Scientist: The target is a bacterial helicase, possibly just one domain of it: MPKLNTFDVVIRTGARGPGAAPKWSINGFVVDFEQSKGGTGPGETFEGTANPGSFPHTLLIRGPESGAWDIEEARITYFTQGDQPYAVRLGAVTLDADADLNIWYERPQKVFDV
The starting antibody Fv, numbered sequentially along each chain, is: VH: EVQLVESGGGLIQPGGSLRLSCAASGFSISRHLMSWVRQAPGKGLEWVSVITRTKVISYADSVKGRFTISRDNSKNTLYLQMSSLRAEDTAVYYCARFNDERNQYWGQGTMVTVSS VL: DIQMTQSPFTLSASVGDRVTITCRASQSGYAFLNWYQQKPGKAPKLLIYAYSHLQSGVPSRFSGSESGTDFTLTISSLQPEDFATYYCQQEHNLLFTFGQGTKVEIK

Colleague: All the structures and outcomes here are model predictions, untested by experiment.

Scientist: What does the first trial, VH p.Thr52Arg, do?

Colleague: It is expected to hurt. Thr52, in CDR-H2, hydrogen-bonds to target Glu106 and rests against it. Arginine offers a complementary charge, but the variant has no reliable pose, perhaps because this spot needs a short hydroxyl side chain. The starting design remains our template, the best so far.

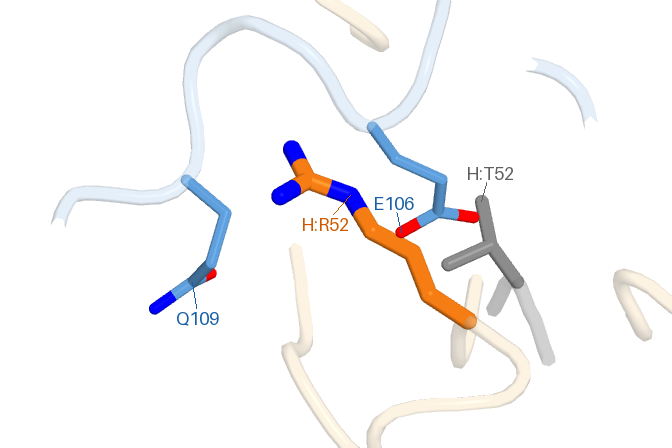
VH p.Thr52Arg near target Glu106 and Gln109, with the old side chain gray, the new one orange and the target blue. The close-ups each come from a single predicted structure, whose polar contacts are dashed; the description keeps to bonds found in a majority of the models.

Scientist: How about VH p.Arg97Tyr with VL p.Tyr30Val and p.Glu91Tyr?

Colleague: Together they are expected to hurt badly. In the template, Arg97 forms a salt bridge with target Asp98, Tyr30 lies against target Phe55, and Glu91 hydrogen-bonds to target Tyr105. Tyrosine cannot keep that charge pairing, but with the variant's placement uncertain, no single substitution can be blamed.

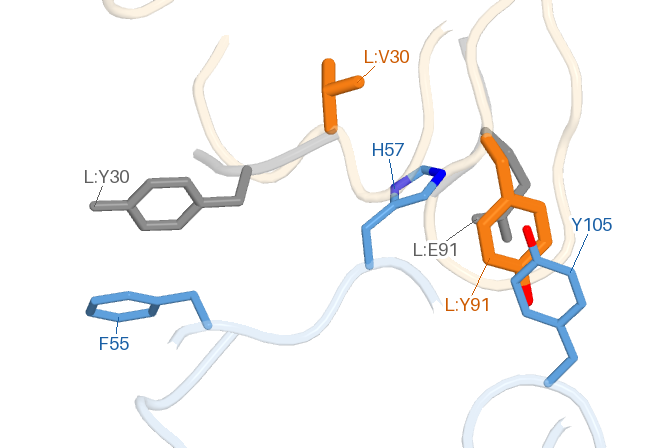
VL p.Glu91Tyr and p.Tyr30Val overlaid on the template's pose, with target Phe55, His57 and Tyr105.

Scientist: And VH p.Glu101Asp, which keeps the charge?

Colleague: That is expected to hurt. From CDR-H3, Glu101 pairs with target Arg62, hydrogen-bonds to Ser25 and the Gly28 backbone, and touches Leu60. The variant cannot be placed with confidence. Aspartate is one carbon shorter and probably cannot reach all those partners.

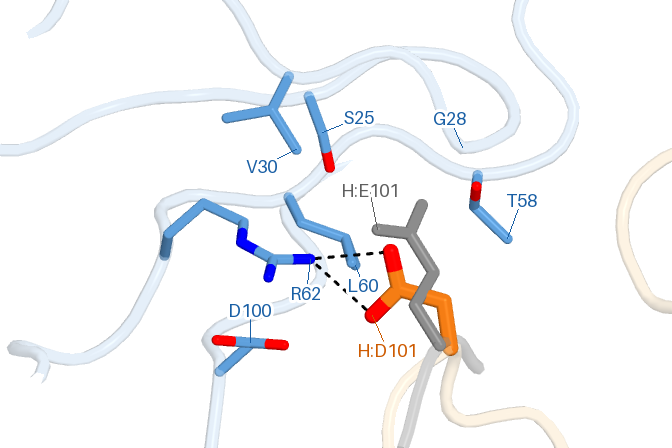
VH p.Glu101Asp with target Ser25, Gly28, Leu60 and Arg62.

Scientist: What about VH p.Glu101Val?

Colleague: Expect it to hurt severely. No dependable pose emerges, and valine can form neither the salt bridge nor the side-chain hydrogen bonds. Alongside the aspartate result, this suggests that both length and charge matter.

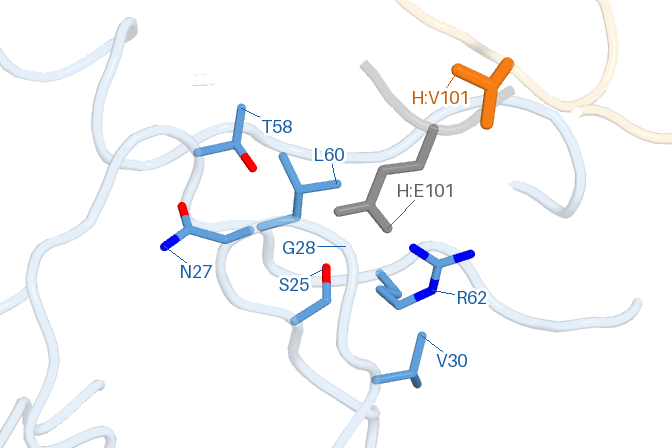
VH p.Glu101Val overlaid on the template's pose, with target Ser25, Gly28, Leu60 and Arg62.

Scientist: How does VH p.Arg102Lys fare?

Colleague: It is expected to hurt. Although it sits near the like-charged target Arg62, Arg102 bridges to target Asp100 and hydrogen-bonds to the Ala97 backbone. The lysine variant's position is unresolved. A single amine may be unable to serve both partners as arginine's broad guanidinium group does.

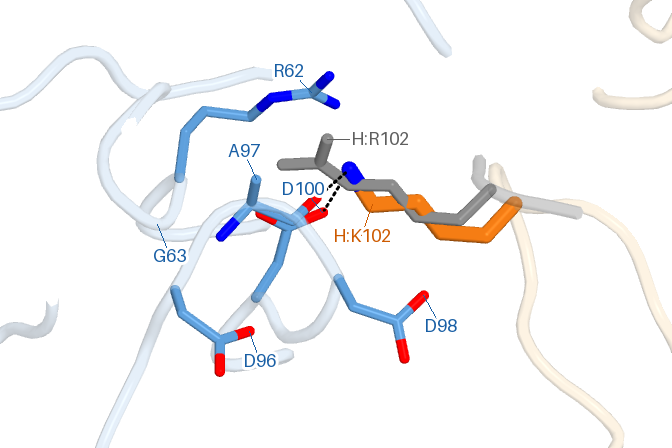
VH p.Arg102Lys with target Arg62, Ala97 and Asp100.

Scientist: What happens with VH p.Arg31His and p.Val56Asn plus VL p.Asn93Tyr?

Colleague: This set is expected to help, and it becomes the template. VH residue 31 trades a salt bridge with target Asp96 for contact with Val93. Where Val56 only grazed target Tyr105, Asn56 hydrogen-bonds to its backbone. VL residue 93, in CDR-L3, leaves target Met1 to lie against the helical Trp104 and Tyr105, an aromatic patch that plausibly suits a ring. Elsewhere, VH Arg53 and Asn99 gain hydrogen bonds to the target backbone. The credit belongs to the combination.

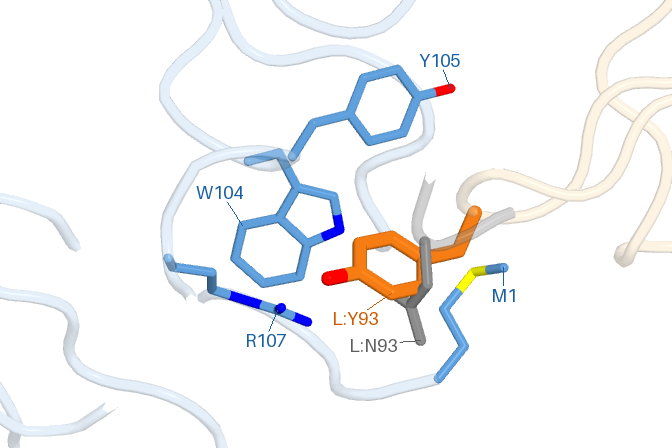
VL p.Asn93Tyr with target Met1, Trp104, Tyr105 and Arg107.

Scientist: What does VL p.Tyr30Phe do?

Colleague: It is expected to make little difference, so the template stands. Tyr30, in CDR-L1, now only brushes target His57, while phenylalanine settles against Met1 and Phe55. That nonpolar contact brings no evident gain.

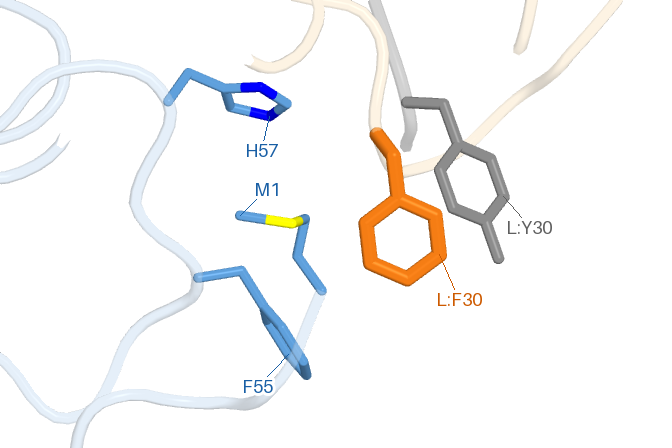
VL p.Tyr30Phe with target Met1, Phe55 and His57.

Scientist: And VH p.Thr52Asn?

Colleague: It is expected to hurt a great deal. Thr52 still hydrogen-bonds to target Glu106 in the template, whereas the variant has no trustworthy pose. Asparagine can donate hydrogen bonds too, so threonine's compact shape and hydroxyl placement seem to matter, as the arginine trial also suggests.

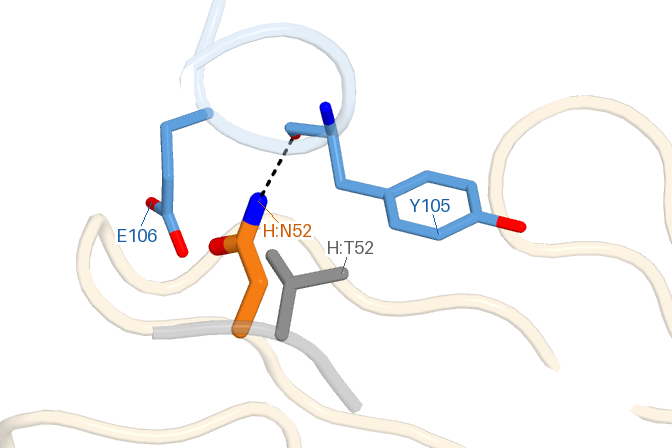
VH p.Thr52Asn with target Tyr105 and Glu106.

Scientist: What about nearby VH p.Thr54Leu?

Colleague: That is expected to help, and it gives us a new template. Thr54 hydrogen-bonds to target Glu106 through both side chain and backbone. Leucine keeps the backbone bond and reaches Leu90 and Val93 on the target's strands. Covering that hydrophobic surface probably outweighs losing the hydroxyl. Meanwhile, VH Arg53 switches its hydrogen bonding from the backbone of target Gly91 to those of Thr94 and Asp100, and VH His31 loses touch with Val93.

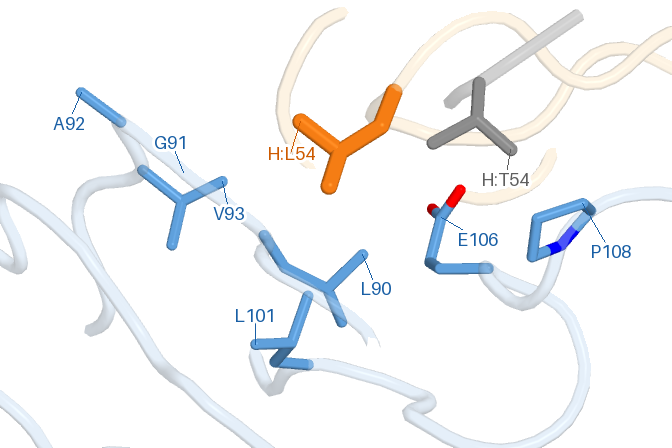
VH p.Thr54Leu with target Leu90, Val93 and Glu106.

Scientist: How about VH p.Asn56His and p.Glu101Asp with VL p.Asn34His?

Colleague: The combination is expected to hurt heavily. His56 hydrogen-bonds to target Glu106, giving up asparagine's bonds to the Tyr105 and Arg107 backbones. Asp101 keeps the salt bridge with target Arg62 but loses Ser25, Gly28, Thr58 and Leu60. VL residue 34, previously without a steady partner, meets target His57. The shortened acid fits the earlier aspartate result, though its share of the damage is unknown.

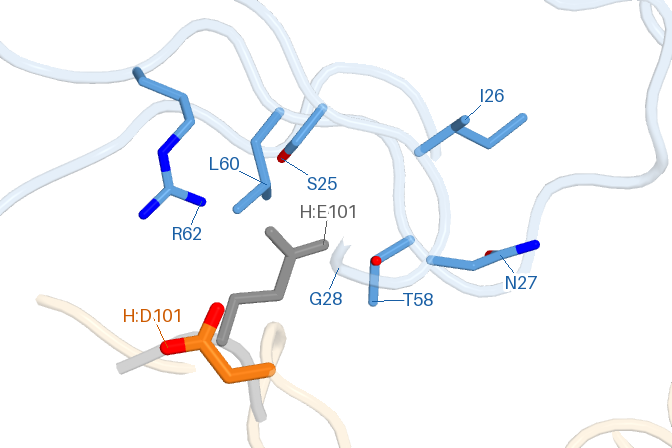
VH p.Glu101Asp with target Ser25, Gly28, Thr58, Leu60 and Arg62.

Scientist: Next, VH p.Leu54Lys and p.Arg97Lys with VL p.His53Leu?

Colleague: These are expected to hurt badly, and the model cannot settle on a pose. Lys54 would bring charge to the target's hydrophobic Leu90 and Val93. Lys97 could alter the pairing with target Asp98. VL Leu53 cannot make histidine's hydrogen bond to the target Asn27 backbone. Any of these might contribute.

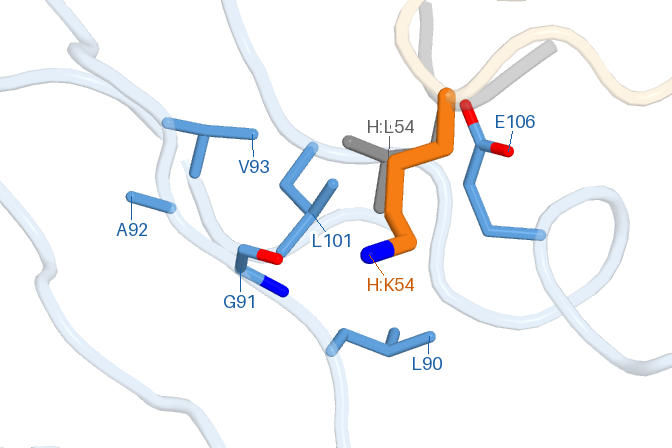
VH p.Leu54Lys overlaid on the template's pose, with target Leu90, Val93 and Glu106.

Scientist: What does VL p.Tyr30Phe do on the current template?

Colleague: Here it is expected to hurt. Tyrosine skims target Met1, phenylalanine skims His57, and VL Glu91 gains contact with target Tyr105. These contacts don't explain the decline, but the same substitution can evidently fare differently on different templates.

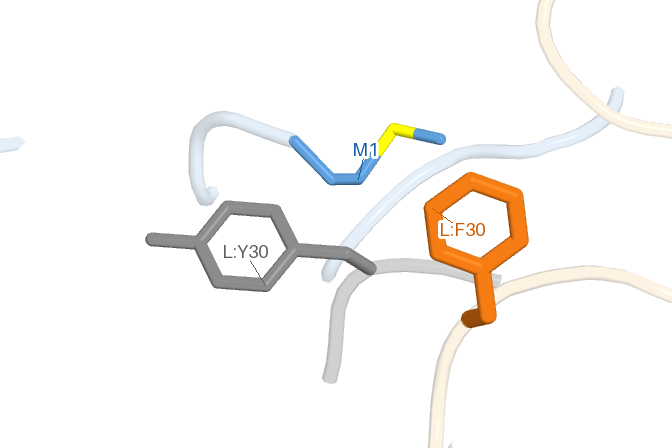
VL p.Tyr30Phe with target Met1.

Scientist: And VH p.His32Leu with VL p.Tyr93Phe and p.Leu94Tyr?

Colleague: Expect them to hurt substantially. In the template, His32 rests on target Asp98 and Ala99, and Leu94 on target Tyr105. Tyr93 contacts target Trp104, Tyr105 and Gln109 and hydrogen-bonds to the Arg107 backbone. The variant's arrangement is uncertain, so the lost hydroxyl and crowding at position 94 are only possible causes.

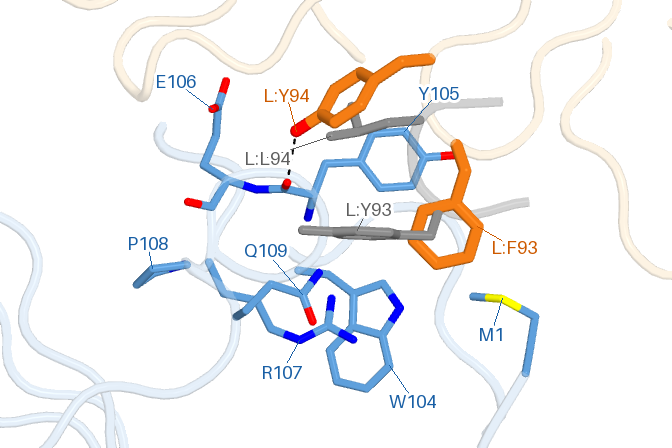
VL p.Tyr93Phe and p.Leu94Tyr with target Trp104, Tyr105, Arg107 and Gln109.

Scientist: What about VH p.Leu33Trp and p.Arg102Asn with VL p.Phe32Trp?

Colleague: They are expected to hurt greatly, with no credible pose. Leu33 already fits against target Tyr105, and Phe32 against target Asn27 and His57, so tryptophans may crowd both sites. Asn102 also gives up the charge that pairs with target Asp100. The effects cannot be separated.

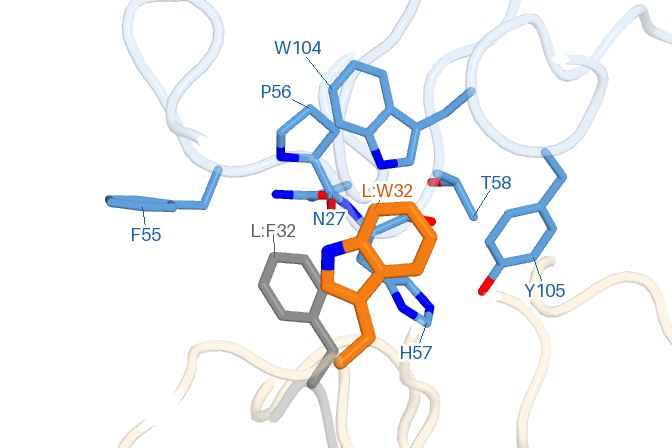
VL p.Phe32Trp overlaid on the template's pose, with target Asn27, His57 and Thr58.

Scientist: How does VH p.Asp100Trp fare?

Colleague: It is expected to help, and it is carried forward. This CDR-H3 aspartate contacted the target in the starting design but has no steady partner in the template. Tryptophan lies against target Thr58, plausibly replacing an idle charge with useful packing. VL Glu91 also gains contact with target Tyr105, while VH Leu54 loses target Val93.

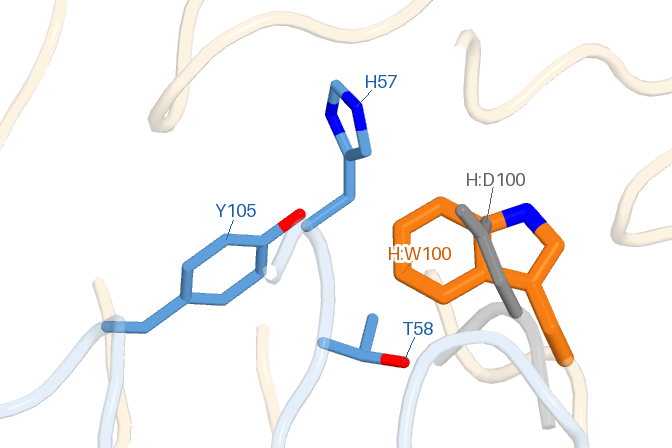
VH p.Asp100Trp with target His57, Thr58 and Tyr105.

Scientist: And VL p.Tyr93Leu?

Colleague: It is expected to be roughly neutral, so the template keeps tyrosine. Leucine gives up target Trp104, Tyr105 and the Arg107 backbone bond, touching Met1 instead, while VH Leu54 regains target Val93. Those gains may compensate, and the ring appears dispensable.

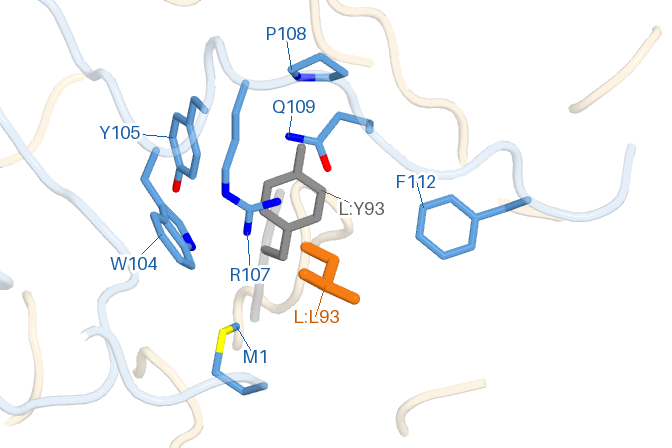
VL p.Tyr93Leu with target Met1, Trp104, Tyr105 and Arg107.

Scientist: Which design is best overall?

Colleague: The one carrying VH p.Arg31His, p.Thr54Leu, p.Val56Asn and p.Asp100Trp with VL p.Asn93Tyr. It is predicted to be far better than the start, with a confidently modelled interface.
Its sequence is: VH: EVQLVESGGGLIQPGGSLRLSCAASGFSISHHLMSWVRQAPGKGLEWVSVITRLKNISYADSVKGRFTISRDNSKNTLYLQMSSLRAEDTAVYYCARFNWERNQYWGQGTMVTVSS VL: DIQMTQSPFTLSASVGDRVTITCRASQSGYAFLNWYQQKPGKAPKLLIYAYSHLQSGVPSRFSGSESGTDFTLTISSLQPEDFATYYCQQEHYLLFTFGQGTKVEIK

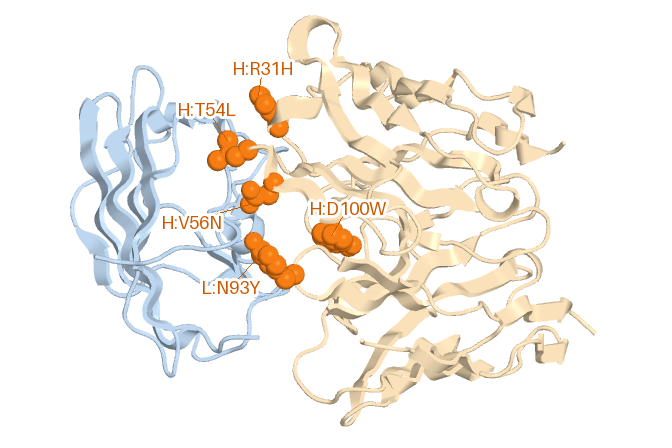
The final complex, with the target pale blue, the binder pale orange and side chains that differ from the start as orange spheres.

Scientist: What does this target want from a binder?

Colleague: The predictions favor a long acidic side chain at VH 101 for target Arg62, Ser25 and Gly28, arginine at VH 102 for target Asp100, and threonine at VH 52 for target Glu106. They reward hydrophobic packing from VH Leu54 at target Leu90 and from VH Trp100 at target Thr58.

The best design also pairs VH Arg97 with target Asp98, hydrogen-bonds to the target backbone through VH Arg53 and Asn56, and surrounds target Tyr105 with VH Leu33 and VL Glu91, Tyr93 and Leu94. Support for those choices is less direct, and VL 93 tolerates leucine.

The predictions argue against shortening or neutralizing VH Glu101, enlarging VH Thr52, or putting lysine at VH 102. At these closely fitted polar sites, keeping the charge or polarity does not appear to be enough.